# Nanobody variants against a death-on-curing family toxin

The target was a type II toxin-antitoxin system death-on-curing family toxin from Actinomycetes.

Target sequence: MSSAAVIYLDASLIVEITTLTLRQNEQDDAVVRDYGLLESAAHRPRSSSFGVEHYPGLFDKAAALMQSLARNHVFVDGNKRAAWNCTATFLEVNGAPLIEPVDQDRAEAFVLDVATGSLGDIEDIATALRTFHAAG

Starting nanobody (VHH), numbered sequentially: EVQLVESGGGVVQPGGSLRLSCAASGFTFSSSAMSWVRQAPGKGPEWVSSILNVLGLKMYADSVKGRFTISRDNSKNTLYLQMNSLRPEDTALYYCAKDVPEGQPFDRSSQGTLVTVSS

The predicted pose of the binder on its target:
Amino acid sequence: MSSAAVIYLDASLIVEITTLTLRQNEQDDAVVRDYGLLESAAHRPRSSSFGVEHYPGLFDKAAALMQSLARNHVFVDGNKRAAWNCTATFLEVNGAPLIEPVDQDRAEAFVLDVATGSLGDIEDIATALRTFHAAG
Amino acid sequence: EVQLVESGGGVVQPGGSLRLSCAASGFTFSSSAMSWVRQAPGKGPEWVSSILNVLGLKMYADSVKGRFTISRDNSKNTLYLQMNSLRPEDTALYYCAKDVPEGQPFDRSSQGTLVTVSS
């Protein structure tokens, strides 16, 4: 098993992605509400115990990132959009881009389900993410 | 079919600069992520930098951050890598790729351009 081939987003990149996301809608730069939760979200996809990754598949890693950013209120504003764009970035940089153009209503509903916990299991989130990769 | 032709390599002293170009054809350049990869003699491929479709985000390997700049000119179907403050460990064959490699060696679709940094 190896996470050495996966490119992960660090905390500073997550903040940059969120800032770019907000600026597309003429909003101010990202404001981090909780730096501890930011670092936790950045680390979660690569987390392991006793040499065994908690999220071994690429889409499992993406789901973990999505869930952390959508639910934990890392930012003052833009958490759901940040969750989507950071997850999309993570998947694209690792060779599994989400299909463009995305059905925006469907994506928004999905992220809301993750944020509220209506879609709470990593496996279910990963399965849903795969449908955005395959929907093209 | 995808065709990529790199140029701009050469011999340069440490601290110097070079600008690499990658002429692309056979795909819709403006809607594709693009990457630079390098391979030093006797070593495996190393990802250097990418421009992504998401947000147009530019990403760099830690070893080159602050020294290298990736850019593209969609009107010329050309990808660029500006390399400043070059070091001997930057010596490698540089080649571009459509999309982002998964950090693994992949079949080269081009010959690349050689950069040698030495006194």

All structures and binding effects described here were computed rather than measured.

## 1. S32→Y

The binder change S32→Y left predicted affinity about the same. Neither serine nor the larger tyrosine made a persistent contact with the target, and the starting design remained the parent sequence.

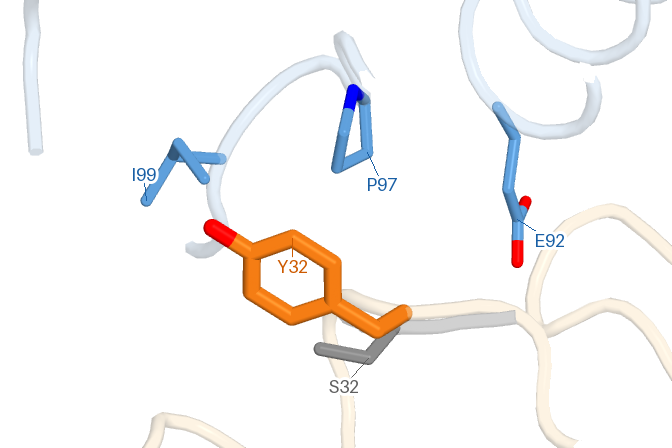
S32→Y near target E92, P97 and I99, with the old binder overlaid on the new pose (old side chain gray, new orange, target residues blue). Throughout, dashed lines are the polar contacts of just the one model drawn; a bond that most other predictions lack is treated as absent in the text.

## 2. T28→N + E102→Y

The mutant T28→N + E102→Y came out ahead in the prediction and became the parent sequence. Binder E102 had only grazed target N94 and G95, whereas tyrosine lay against target A4, A5, V6 and N94 and hydrogen-bonded to the backbone of A5 and V6. Binder position 28 had no lasting contact in either form. The contacts pointed to the tyrosine as the likelier contributor, but the changes were not tested separately.

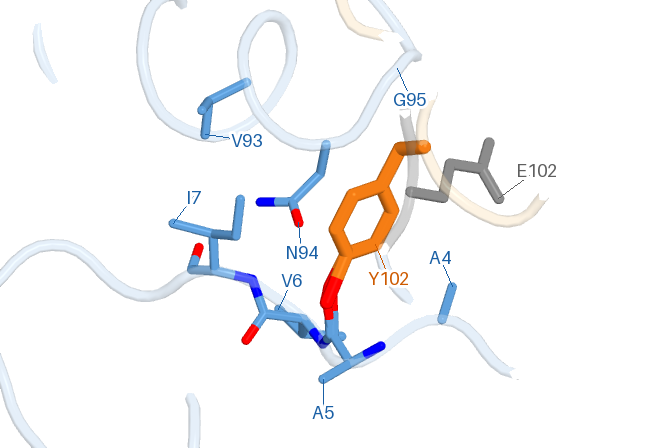
E102→Y with target A4 to I7 and V93 to G95.

## 3. A33→M

Predicted affinity was higher with A33→M, which was carried forward. Both binder residues rested against E92, in a target helix. The longer, flexible methionine may have covered the nonpolar part of the glutamate side chain more fully, although it gained no new partner in this model.

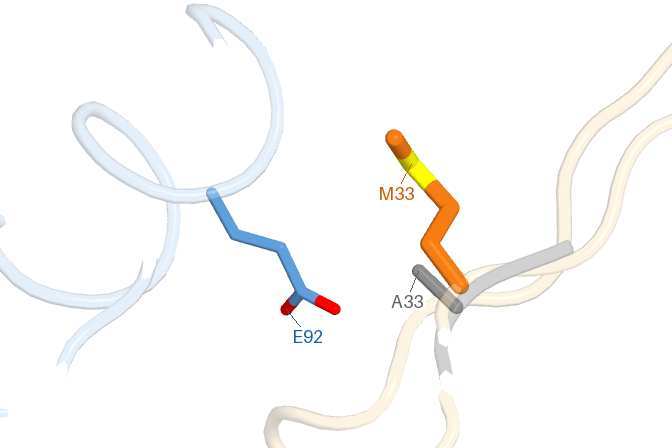
A33→M beside target E92.

## 4. L57→E + Y102→M

Combining L57→E + Y102→M gave much lower predicted affinity, and neither change was kept. Binder L57 had nestled against target L13, E16 and I17. Glutamate gave up that packing and brought a negative charge close to target E16, a plausible source of repulsion. At binder position 102, methionine lost target A5 and N94, kept I7, and added packing and a backbone hydrogen bond with V93, which binder M33 also reached. The cost could not be assigned to either change alone.

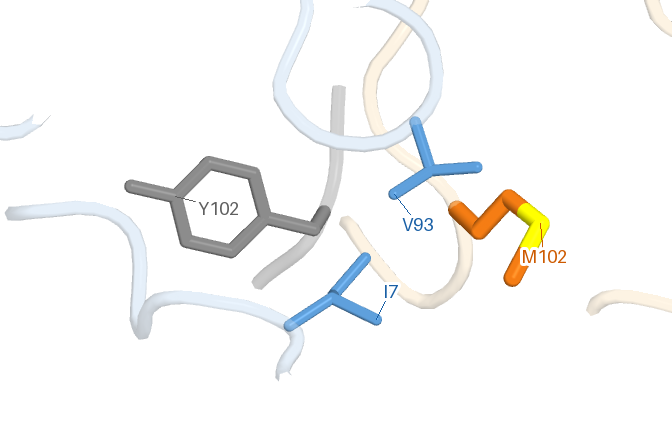
Y102→M near target I7 and V93, with the old binder overlaid on the new pose.

## 5. S32→Y

On the updated parent sequence, S32→Y came out behind in the prediction and was dropped. Binder position 32 again formed no stable contact as either residue, while binder M33 gained packing against target V93. These contacts did not explain the decline.

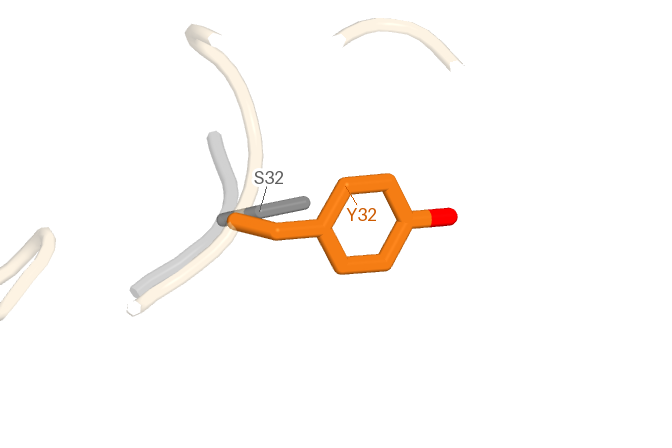
S32→Y, with no target residue close enough to be drawn.

## 6. V54→R

V54→R fell far behind in the prediction and was not retained. Binder V54 had packed against target A88, with a backbone hydrogen bond to target E92. Arginine touched target A88 and T89, hydrogen-bonded to N85 and formed salt bridges with E92 and E100.

The pose shifted, however. Binder L55 lost target N85 and binder Y102 lost target I7, while binder M33, W47 and M59 gained contacts. Fitting a long, charged side chain into this site, and stripping water from it, may have cost more than the new interactions returned.

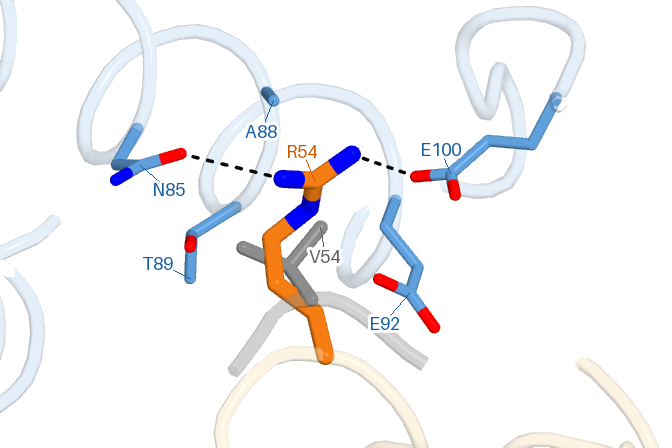
V54→R among target N85, A88, T89, E92 and E100.

## 7. M33→K

With M33→K, predicted affinity was lower, so methionine stayed. Lysine preserved the packing against target E92 and added hydrogen bonds to the backbone of target E92 and V93. The binder also moved: its W47 and M59 gained contacts, but its L55 and Y102 lost target Q24 and I7, respectively. The site appeared to suit an uncharged side chain despite the neighboring glutamate, perhaps because partly burying a charge is costly.

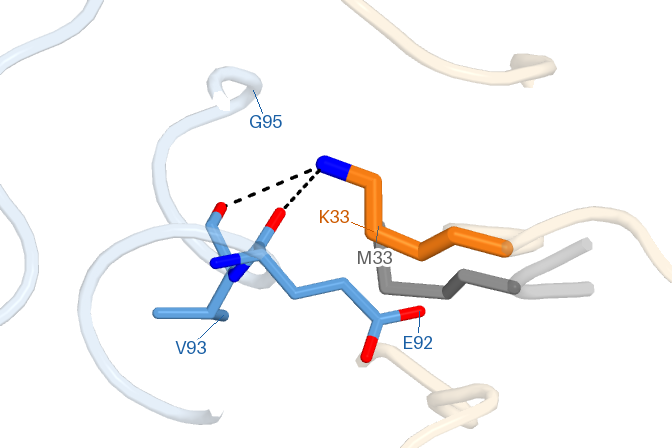
M33→K with target E92, V93 and G95.

## 8. L55→F

L55→F made no appreciable difference to predicted affinity, and the parent sequence stood. Both binder residues contacted target L20, Q24 and N85, with phenylalanine exchanging I17 for T21. Binder M33, W47 and N53 picked up contacts without a net benefit. This patch seemed to accept either an aliphatic or an aromatic side chain.

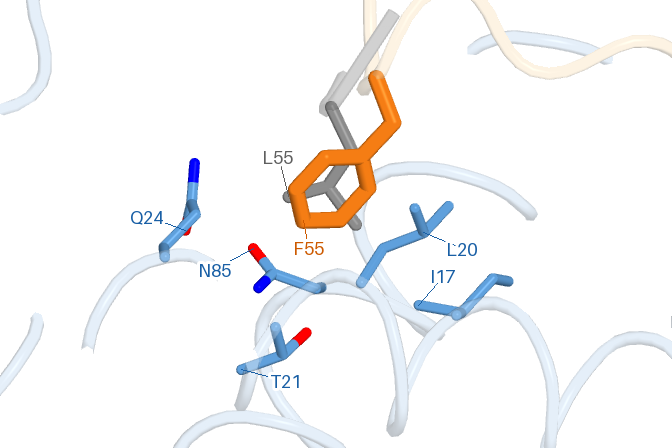
L55→F against target I17, L20, T21, Q24 and N85.

## 9. Q104→I

The Q104→I mutant finished about level in the prediction and was not adopted. Binder Q104 had touched target M1, whereas isoleucine had no consistent partner; binder M33 again reached target V93. The contact with the target's N-terminus probably contributed little.

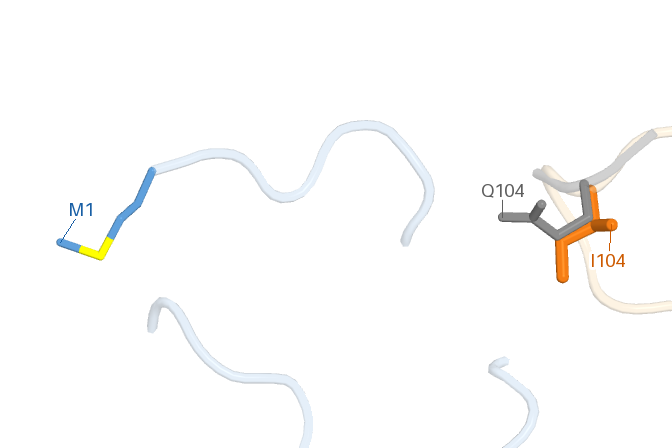
Q104→I near target M1.

## 10. L52→I + N53→S

Predicted affinity was lower for L52→I + N53→S, and both changes were discarded. At binder position 52, isoleucine kept target E92 and V93 but lost T89. Binder S53 preserved the backbone hydrogen bond to target E92 and added another hydrogen bond to it, while binder L55 lost target I17. The β-branched isoleucine may have fitted the helix less well than leucine, but its effect was not isolated from that of the serine.

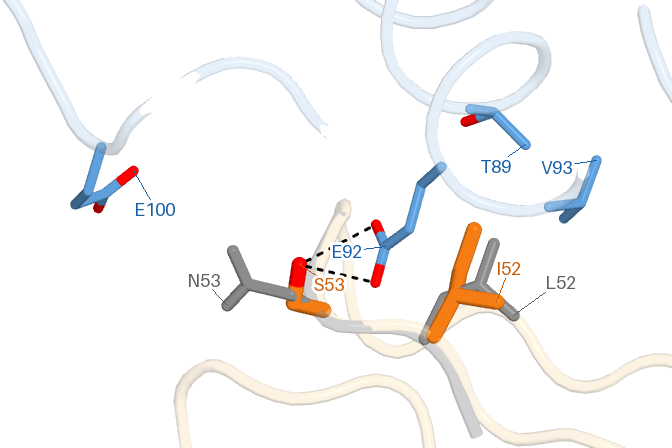
L52→I + N53→S with target T89, E92, V93 and E100.

## 11. Y102→G

Y102→G came out ahead in the prediction and entered the parent sequence. Binder Y102 had packed against target A5, I7 and N94. Glycine gave up those contacts and formed a backbone-to-backbone hydrogen bond with target V93, against which binder M33 now packed as well.

Removing the side chain may have let the loop settle closer to the target. Methionine had made the same bond in mutant 4, where any benefit could have been masked by L57→E.

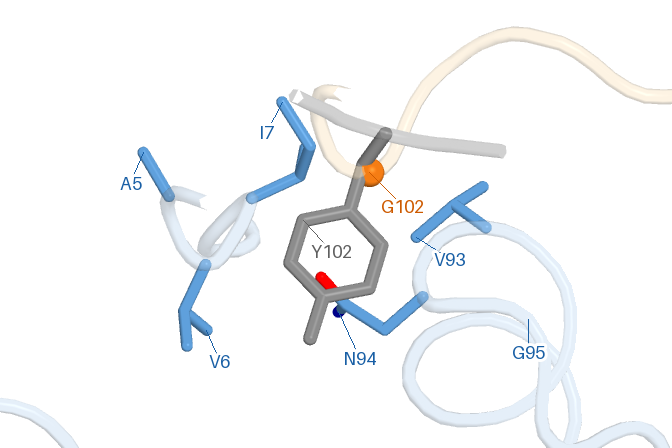
Y102→G with target A5 to I7 and V93 to G95.

## 12. N53→R

Predicted affinity was essentially unchanged by N53→R, so asparagine was retained. The backbone hydrogen bond to target E92 persisted. Arginine replaced a hydrogen bond to target E100 with packing and a salt bridge, and also bonded to the backbone of target L98. Binder M59 and P101 gained contact with target V93 as binder L52 lost it. The backbone bond, shared by asparagine, serine and arginine, may have mattered more than these additions.

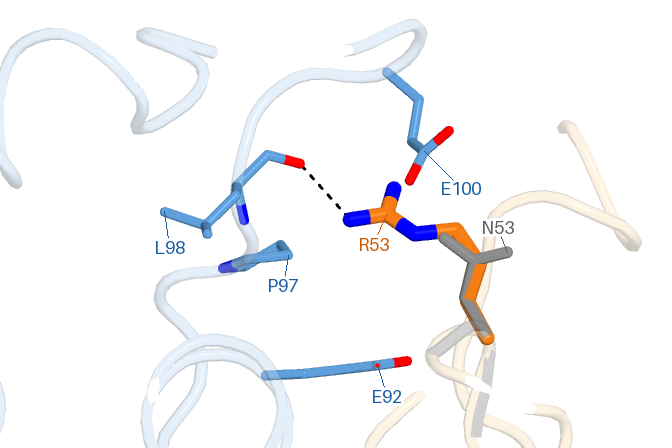
N53→R near target E92, P97, L98 and E100.

## 13. P101→A

P101→A made predicted affinity much lower and was rejected. Both binder residues only brushed target I7 and V93, so direct contacts did not account for the loss. Proline restricts backbone rotation and may have helped shape the loop beside the flexible binder G102 in a way that the small alanine could not.

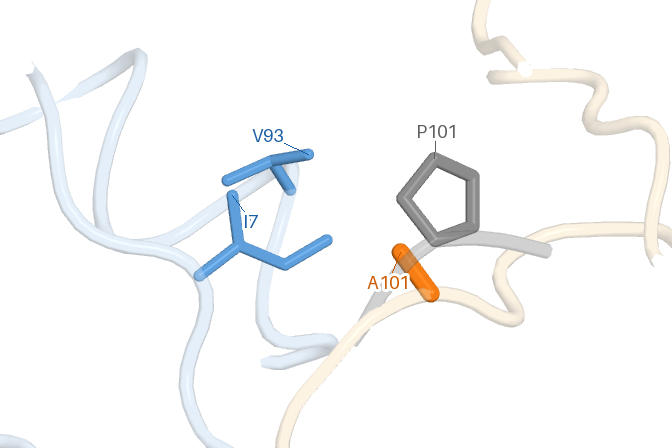
P101→A near target I7 and V93.

## 14. S32→Y + P101→I

The pair S32→Y + P101→I roughly matched the parent sequence in the prediction and was not carried forward. Binder S32 had lightly touched target E92, whereas tyrosine lay against target P97 and I99. Binder I101 packed against target I7, which proline had only skimmed.

In the shifted pose, binder N28 and S31 hydrogen-bonded to the backbone of target E100, and S31 also met target I99. Binder L57 lost target L13 and E16, and binder G102 lost its bond to target V93. Gains and losses plausibly cancelled, and proline was replaceable in this combination.

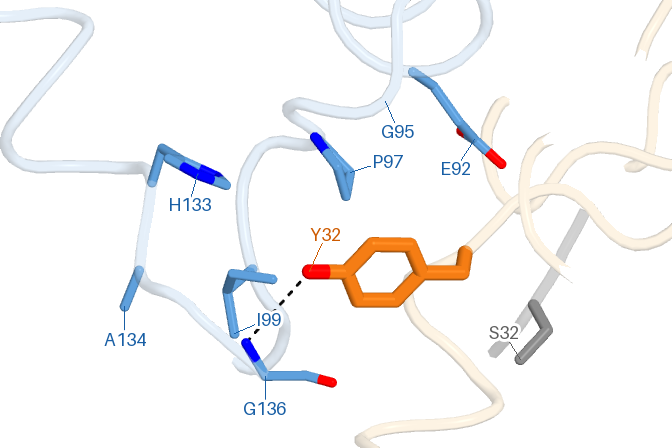
S32→Y with target E92, G95, P97, I99, H133, A134 and G136.

## 15. M33→R + P101→I

M33→R + P101→I came out far behind in the prediction, leaving the parent sequence in place. Binder M33 had covered target E92 and V93; arginine kept E92 and formed a salt bridge with it, but lost V93. Binder I101 packed against target V93 in place of proline's glancing contacts. A penalty for charge at position 33 would agree with mutant 7, although losing the proline may also have contributed.

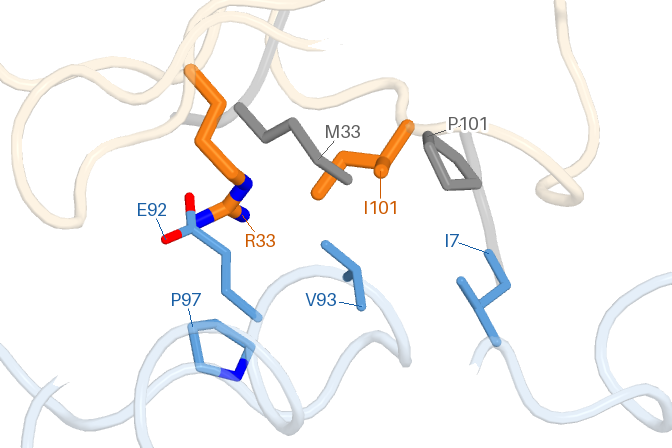
M33→R + P101→I with target I7, E92, V93 and P97.

## Final design and target preferences

The best design overall was mutant 11, which differed from the start by T28→N + A33→M + E102→G. Its predicted affinity was much higher than that of the start, and its interface was modelled with confidence.

Final sequence: EVQLVESGGGVVQPGGSLRLSCAASGFNFSSSMMSWVRQAPGKGPEWVSSILNVLGLKMYADSVKGRFTISRDNSKNTLYLQMNSLRPEDTALYYCAKDVPGGQPFDRSSQGTLVTVSS

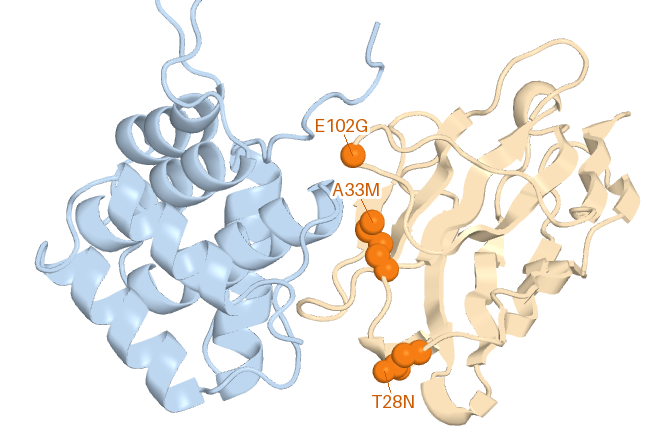
The final complex, with the target pale blue, the binder pale orange and the side chains that differ from the start as orange spheres.

The predictions favored a largely nonpolar binder surface, secured by backbone hydrogen bonds to target E92 and V93. Binder M33 and L52 packed against those two residues, binder N53 and V54 bonded to E92, and binder G102 bonded to V93. Methionine was the preferred residue tried at position 33 and glycine at 102, while 53 accepted asparagine or arginine and 54 favored compact valine over arginine. Along the target helix from L13 to Q24, the models favored keeping leucine at binder position 57 and allowed leucine or phenylalanine at 55. Proline was the safest choice at 101, and no separate benefit was established for binder N28.

The predictions argued against alanine at binder position 101, against L52→I + N53→S and, less certainly, against an acidic residue facing target E16. They also disfavored positive charge at binder positions 33 and 54, where mutants with extra hydrogen bonds or salt bridges fared worse than those with simple nonpolar packing.